User: Which surface of the HTH hxlR-type domain-containing protein does this 67-residue minibinder cover?

Target: MGDRWKMLIVRDLLERTMRFGELQRSVGHISQKVLTQHLRALEESGLVHREVYAEVPPRVEYSLTELGRTLKPIHDTMAAWGNLYKKEISKA

Starting binder: SEIERRARAAVEVMSPEEAITFAREFSKEHSREEVKELGRYLVKFLREKGYDPRPLKRAVREVLAAQ

Folding the sequences together gives this model.
């Protein structure tokens, strides 16, 4: 349960590289503090890469590492199962 | 190992129920011995996070029995 945010972050980074604000808006309903905590944990676990581009102003981007991308098959399966789940609960 | 790394990555972001799905999908493209190895690491890492590993252990047994 406490890892819901991490999987949502991975989901969004599977689509493209994003800046912090883009991720916060894309994941939705997540505080800056909580997003920072999870990005740090994902970076420490080797799943997310943080890159700083020396531009004016500096640009910081987050992307999945090669290891993080190994989660793609499960994400695709979970999305398919989520659609079936939504269909099943609409009958209740 | 690669399997250990993937199991650790999975448990880092997945619920125990999602880890079961991960093991099932993994088994479709990997050998019996690789599935056994993944199962051992998933159990280990789930325990480390304080989860009950028994549902996963059952799922891995079922997958191995179907092979």
């Amino acid at each position: 349960m406490g890892d819901r945010w991490k999987m949502l972050i991975v989901r969004d980074l599977l689509e493209r590289t994003m800046r912090f604000g883009e991720l916060q808006r894309s994941v939705g309903h997540i505080s800056q503090k909580v997003l920072t905590q999870h990005l740090r944990a994902l970076e420490e676990s080797g799943l997310v890469h943080r890159e700083v581009y020396a531009e004016v102003p500096p640009r910081v981007e987050y992307s999945l590492t090669e290891l993080g991308r190994t989660l793609k098959p499960i994400h695709d399966t979970m999305a398919a199962w989520g659609n079936l789940y939504k269909k099943e609960i609409s009958k209740a | 190992s690669e399997i250990e790394r993937r199991a650790r990555a999975a448990v880092e972001v997945m619920s125990p129920e999602e880890a079961i799905t991960f093991a099932r999908e993994f088994s479709k493209e990997h050998s019996r011995e690789e599935v056994k190895e993944l199962g051992r690491y998933l159990v280990k890492f789930l325990r480390e996070k304080g989860y009950d590993p028994r549902p996963l252990k059952r799922a891995v047994r079922e997958v191995l029995a179907a092979q």

Advisor: It covers a largely hydrophobic, helical patch including the target's Met7, Leu67, Leu71, Ile74 and Met78, bordered by polar Lys6, Ser45 and Thr77. The binder's first two helices supply most of the contacts. All structures and outcomes here are computed, with no experimental measurements behind them. Each candidate is compared with the parent sequence, meaning the best design so far.

User: What does R6K do in the binder's first helix?

Advisor: Predicted binding is weaker. Arg6 only grazes the target's Leu67 and Thr70, and the lysine candidate cannot be placed reliably. Both side chains are positive, and these light contacts do not explain the loss.

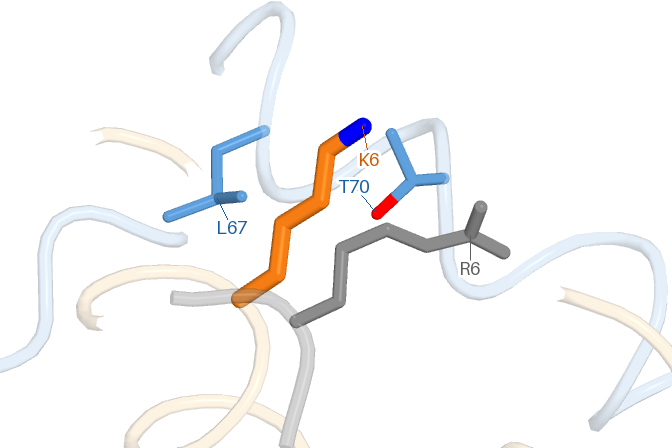
R6K near target Leu67 and Thr70, with the old side chain gray, the new one orange and target residues blue. The close-ups each come from a single predicted structure, whose polar contacts are dashed; the text counts only contacts that most of the models share.

User: And F22L, in the second helix?

Advisor: This change is predicted to be harmful. Phe22 rests against the target's Ile74, while the leucine candidate has no dependable binding geometry. The smaller side chain may fill that space less well.

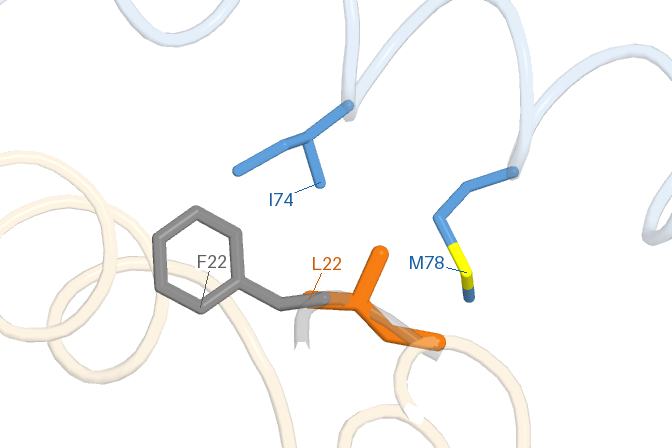
F22L beside target Ile74 and Met78.

User: What about V13D, in the first helix?

Advisor: Predicted affinity is lower. Val13 nestles among the target's Lys6, Met7 and Leu71, and with aspartate the binder's placement becomes uncertain. Burying a charge in such greasy surroundings is probably costly, even with a lysine nearby.

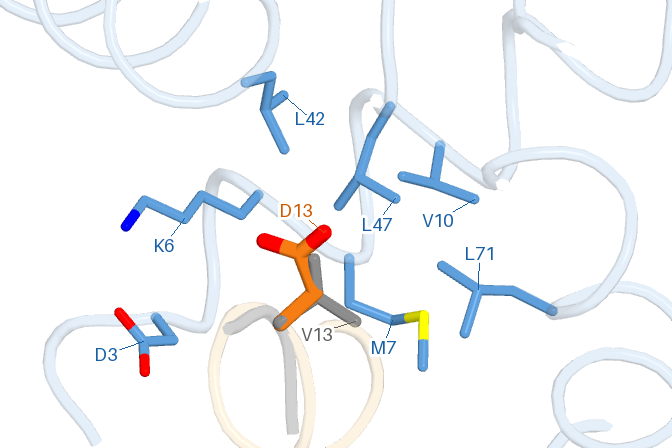
V13D laid onto the parent's pose, among target Asp3, Lys6, Met7, Val10, Leu42, Leu47 and Leu71.

User: How does T21L fare in the second helix?

Advisor: Predicted binding is about the same, so threonine stays. Thr21 sits against the target's Thr77, whereas leucine just brushes Ile74 and Met78. The extra hydrophobic bulk seems to find little to grip.

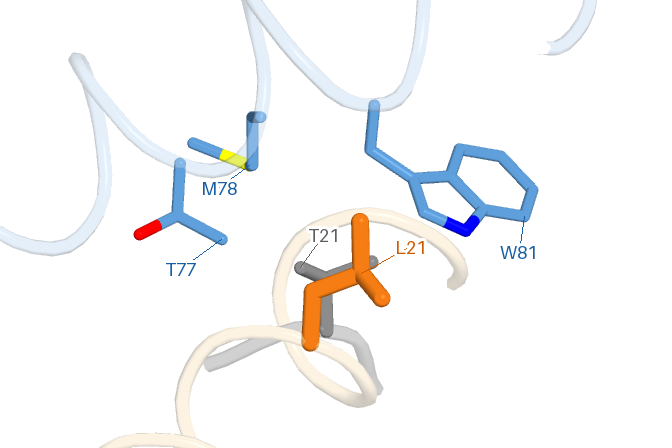
T21L with target Thr77, Met78 and Trp81.

User: What happens with Y51L, in a binder loop?

Advisor: It is predicted to be harmless, but is not kept. Tyr51 has no consistent contact with the target, and leucine reaches the target's Met1 without evident benefit.

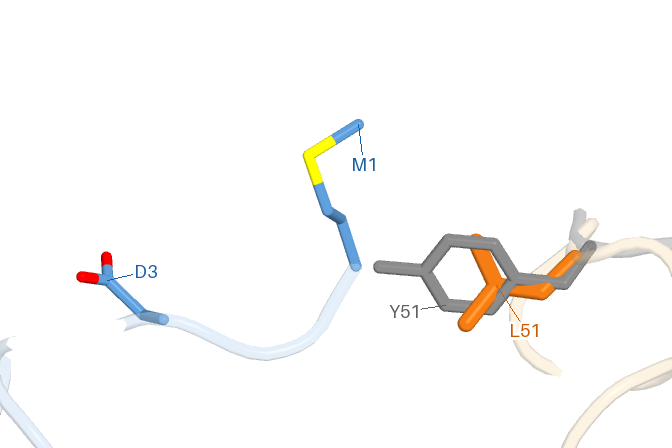
Y51L near target Met1 and Asp3.

User: And E18H, in the second helix?

Advisor: Predicted affinity is essentially unchanged, and the parent sequence stands. Glutamate and histidine both lie against the target's Met78, suggesting that the negative charge matters little here.

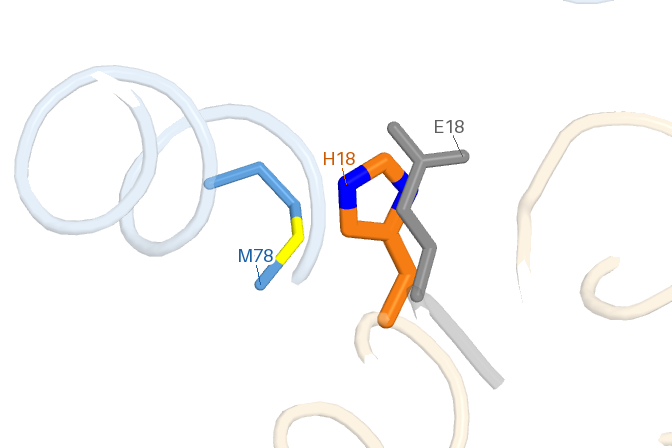
E18H beside target Met78.

User: What does E25K do, farther along that helix?

Advisor: Predicted binding is weaker with this charge reversal. Glu25 contacts the target's Ile74 and Thr77, but the lysine candidate yields no trustworthy arrangement. Lysine may be a poorer partner for the threonine hydroxyl, since it cannot accept a side-chain hydrogen bond.

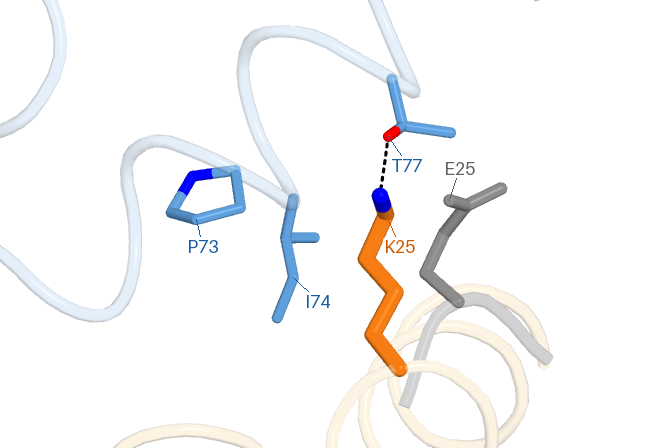
E25K with target Pro73, Ile74 and Thr77.

User: How about E12F, in the first helix?

Advisor: Predicted binding is stronger, and this candidate becomes the parent sequence. Glu12 forms a salt bridge with the target's Lys6, hydrogen-bonds to Ser45 and leans on Ser45 and Leu47. Phenylalanine gives up the polar bonds and fits against the target's Lys6, Ala41, Leu42 and Ser45. Covering this surface with a ring plausibly outweighs polar bonds that must compete with water.

Elsewhere, binder Val13 gains target Val10, and binder Met14 gains target Leu71. Binder Glu18 shifts from target Met78 to Ile74, while binder Thr21 and Phe22 lose their respective contacts with target Thr77 and Ile74.

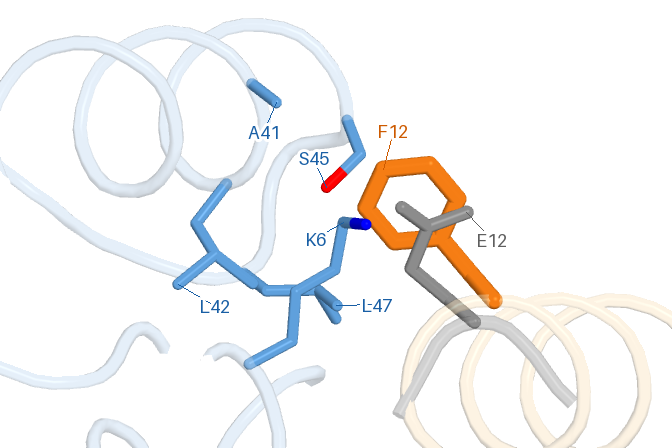
E12F among target Lys6, Ala41, Leu42, Ser45 and Leu47.

User: What about V13A, next door?

Advisor: Predicted affinity is far lower. Val13 now touches the target's Lys6, Met7, Val10 and Leu71, and the alanine candidate has no reliable placement. Together with V13D, this suggests the site needs both hydrophobicity and enough bulk.

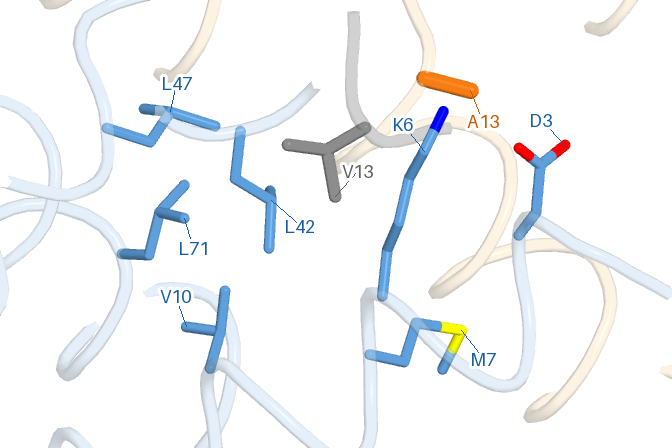
V13A among target Asp3, Lys6, Met7, Val10, Leu42, Leu47 and Leu71.

User: What does E18G do in the second helix?

Advisor: Predicted binding is much stronger, so the change joins E12F in the parent sequence. Glu18 presses on the target's Ile74, whereas glycine only skims Ile74 and Met78. Binder Thr21 gains target Thr77 and Met78, and binder Met14 gains target His75, although binder Met14 and Phe22 both lose target Leu71. Glycine usually destabilizes helices, but removing the side chain here may let its neighbors settle against the target.

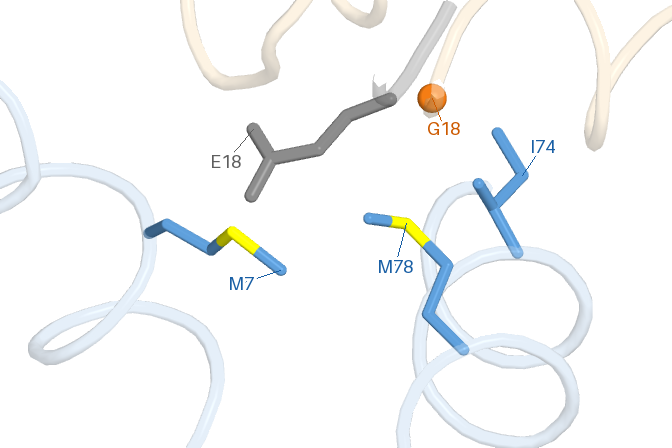
E18G with target Met7, Ile74 and Met78.

User: And F22W, one helical turn away?

Advisor: It is predicted to be very harmful. In the current parent sequence Phe22 contacts the target's Ile74, and tryptophan does too, so contacts alone do not explain the drop. Given F22L as well, phenylalanine's size and shape may suit this spot closely.

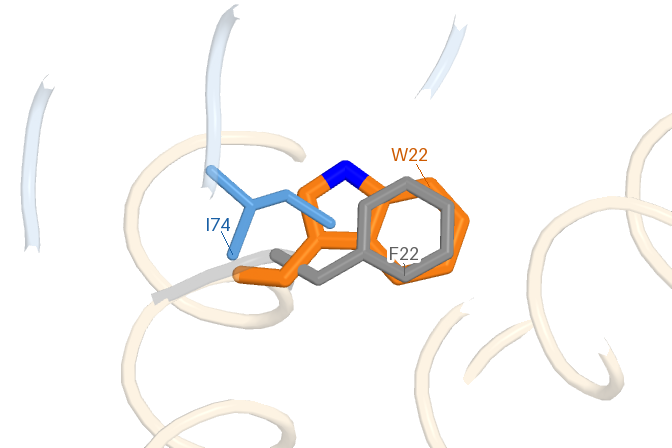
F22W beside target Ile74.

User: How does E25A fare?

Advisor: Predicted affinity is much lower. Glu25 now rests on the target's Thr77 and hydrogen-bonds to it, while alanine touches Pro73 instead. Binder Phe22 gains target Leu71, but binder Met14 and Thr21 lose target His75 and Met78, respectively. As with E25K, the likely lesson is that this position wants a hydrogen-bond acceptor.

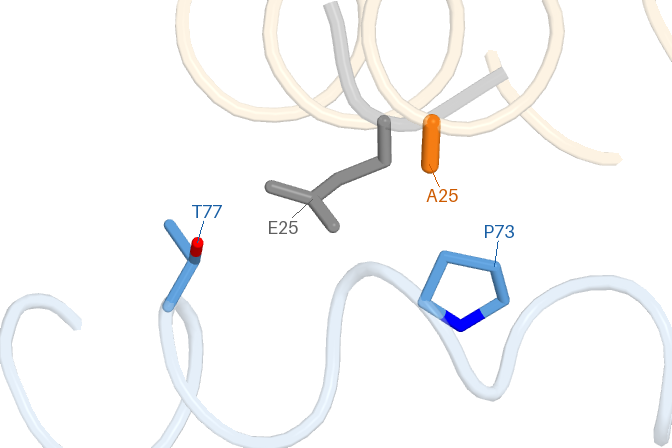
E25A with target Pro73 and Thr77.

User: What happens with G18A?

Advisor: Predicted binding is weaker, so glycine stays. Alanine sits against the target's Met78, where glycine hardly meets Ile74 or Met78. An added contact need not help: even a methyl group may hold the helix away, as glutamate and histidine perhaps do.

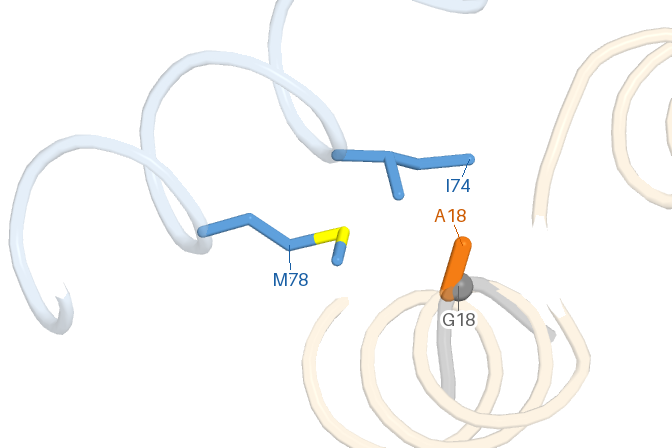
G18A beside target Ile74 and Met78.

User: And S15G, in the loop between the first two helices?

Advisor: This change is predicted to be helpful and enters the parent sequence. Ser15 lightly touches the target's Met78, and glycine makes no lasting contact. The contacts do not account for the gain, though glycine's backbone freedom might ease the turn.

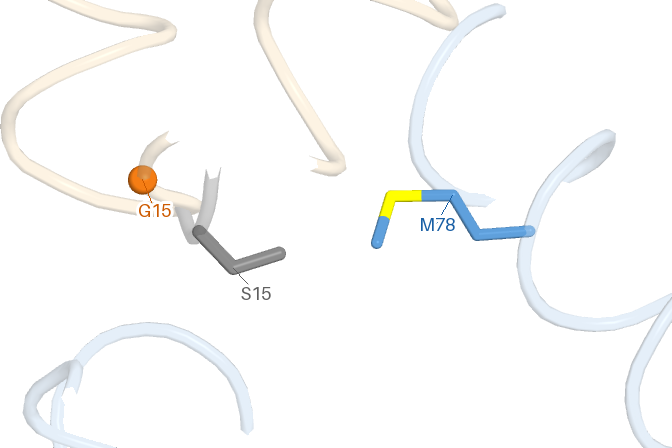
S15G near target Met78.

User: What about A10V, in the first helix?

Advisor: Predicted affinity is about level, and alanine is retained. Ala10 grazes the target's Leu71 and Ile74. Valine meets Leu71 more fully, and binder Arg6 gains a hydrogen bond to the backbone of target Thr70, with no apparent net benefit.

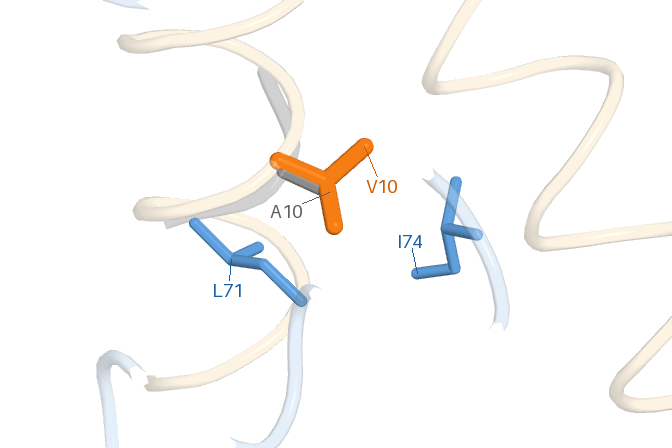
A10V with target Leu71 and Ile74.

User: What does R5T do in that helix?

Advisor: It is predicted to be harmless, and the parent sequence stays as it is. Arginine and threonine both lie against the target's Leu67, so neither length nor charge seems essential there.

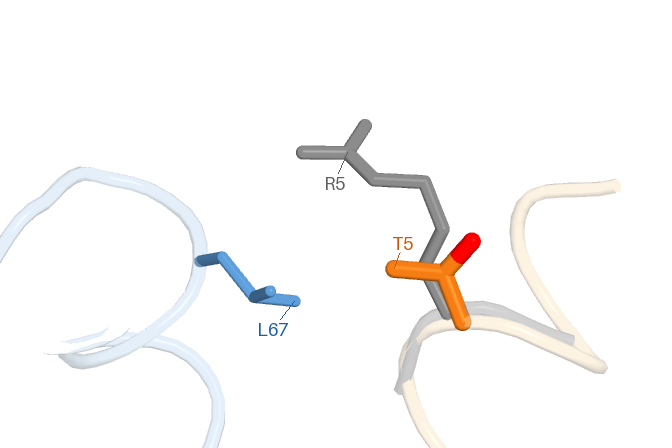
R5T beside target Leu67.

User: Which candidate is best overall?

Advisor: The one carrying E12F, S15G and E18G. Its predicted binding is far stronger than that of the starting binder, and its interface is modelled with confidence.

Final binder: SEIERRARAAVFVMGPEGAITFAREFSKEHSREEVKELGRYLVKFLREKGYDPRPLKRAVREVLAAQ

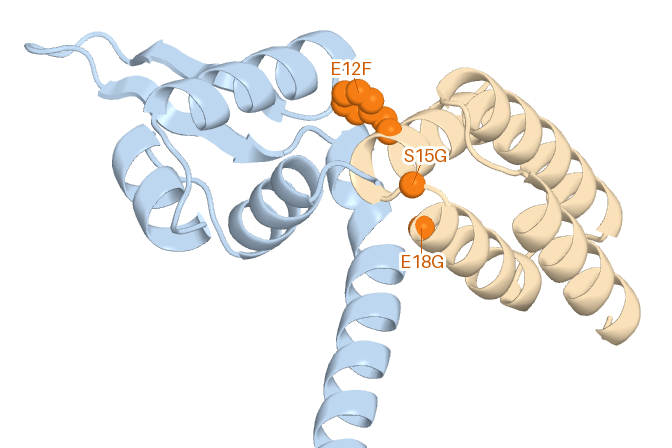
The whole final complex, with the target pale blue, the binder pale orange and the changes E12F, S15G and E18G as orange spheres.

User: What does this target want from a binder?

Advisor: The predictions favor a hydrophobic cluster on the binder's first helix. That means an aromatic ring at position 12 against target Lys6, Ala41, Leu42 and Ser45, and valine at 13 against target Lys6, Met7, Val10 and Leu71. Binder Met14 spans target Met7, Ile74, His75 and Met78, although no candidate varies it.

On the second helix, they favor phenylalanine at 22 against target Ile74 and glutamate at 25 hydrogen-bonding to target Thr77. Glycine is preferred at 18, apparently to leave room, and at 15 in the preceding loop. Binder positions 5, 10, 21 and 51 tolerate the alternatives tried.

They argue against aspartate or alanine at 13, leucine or tryptophan at 22, lysine or alanine at 25, lysine at 6, and even a small side chain at 18.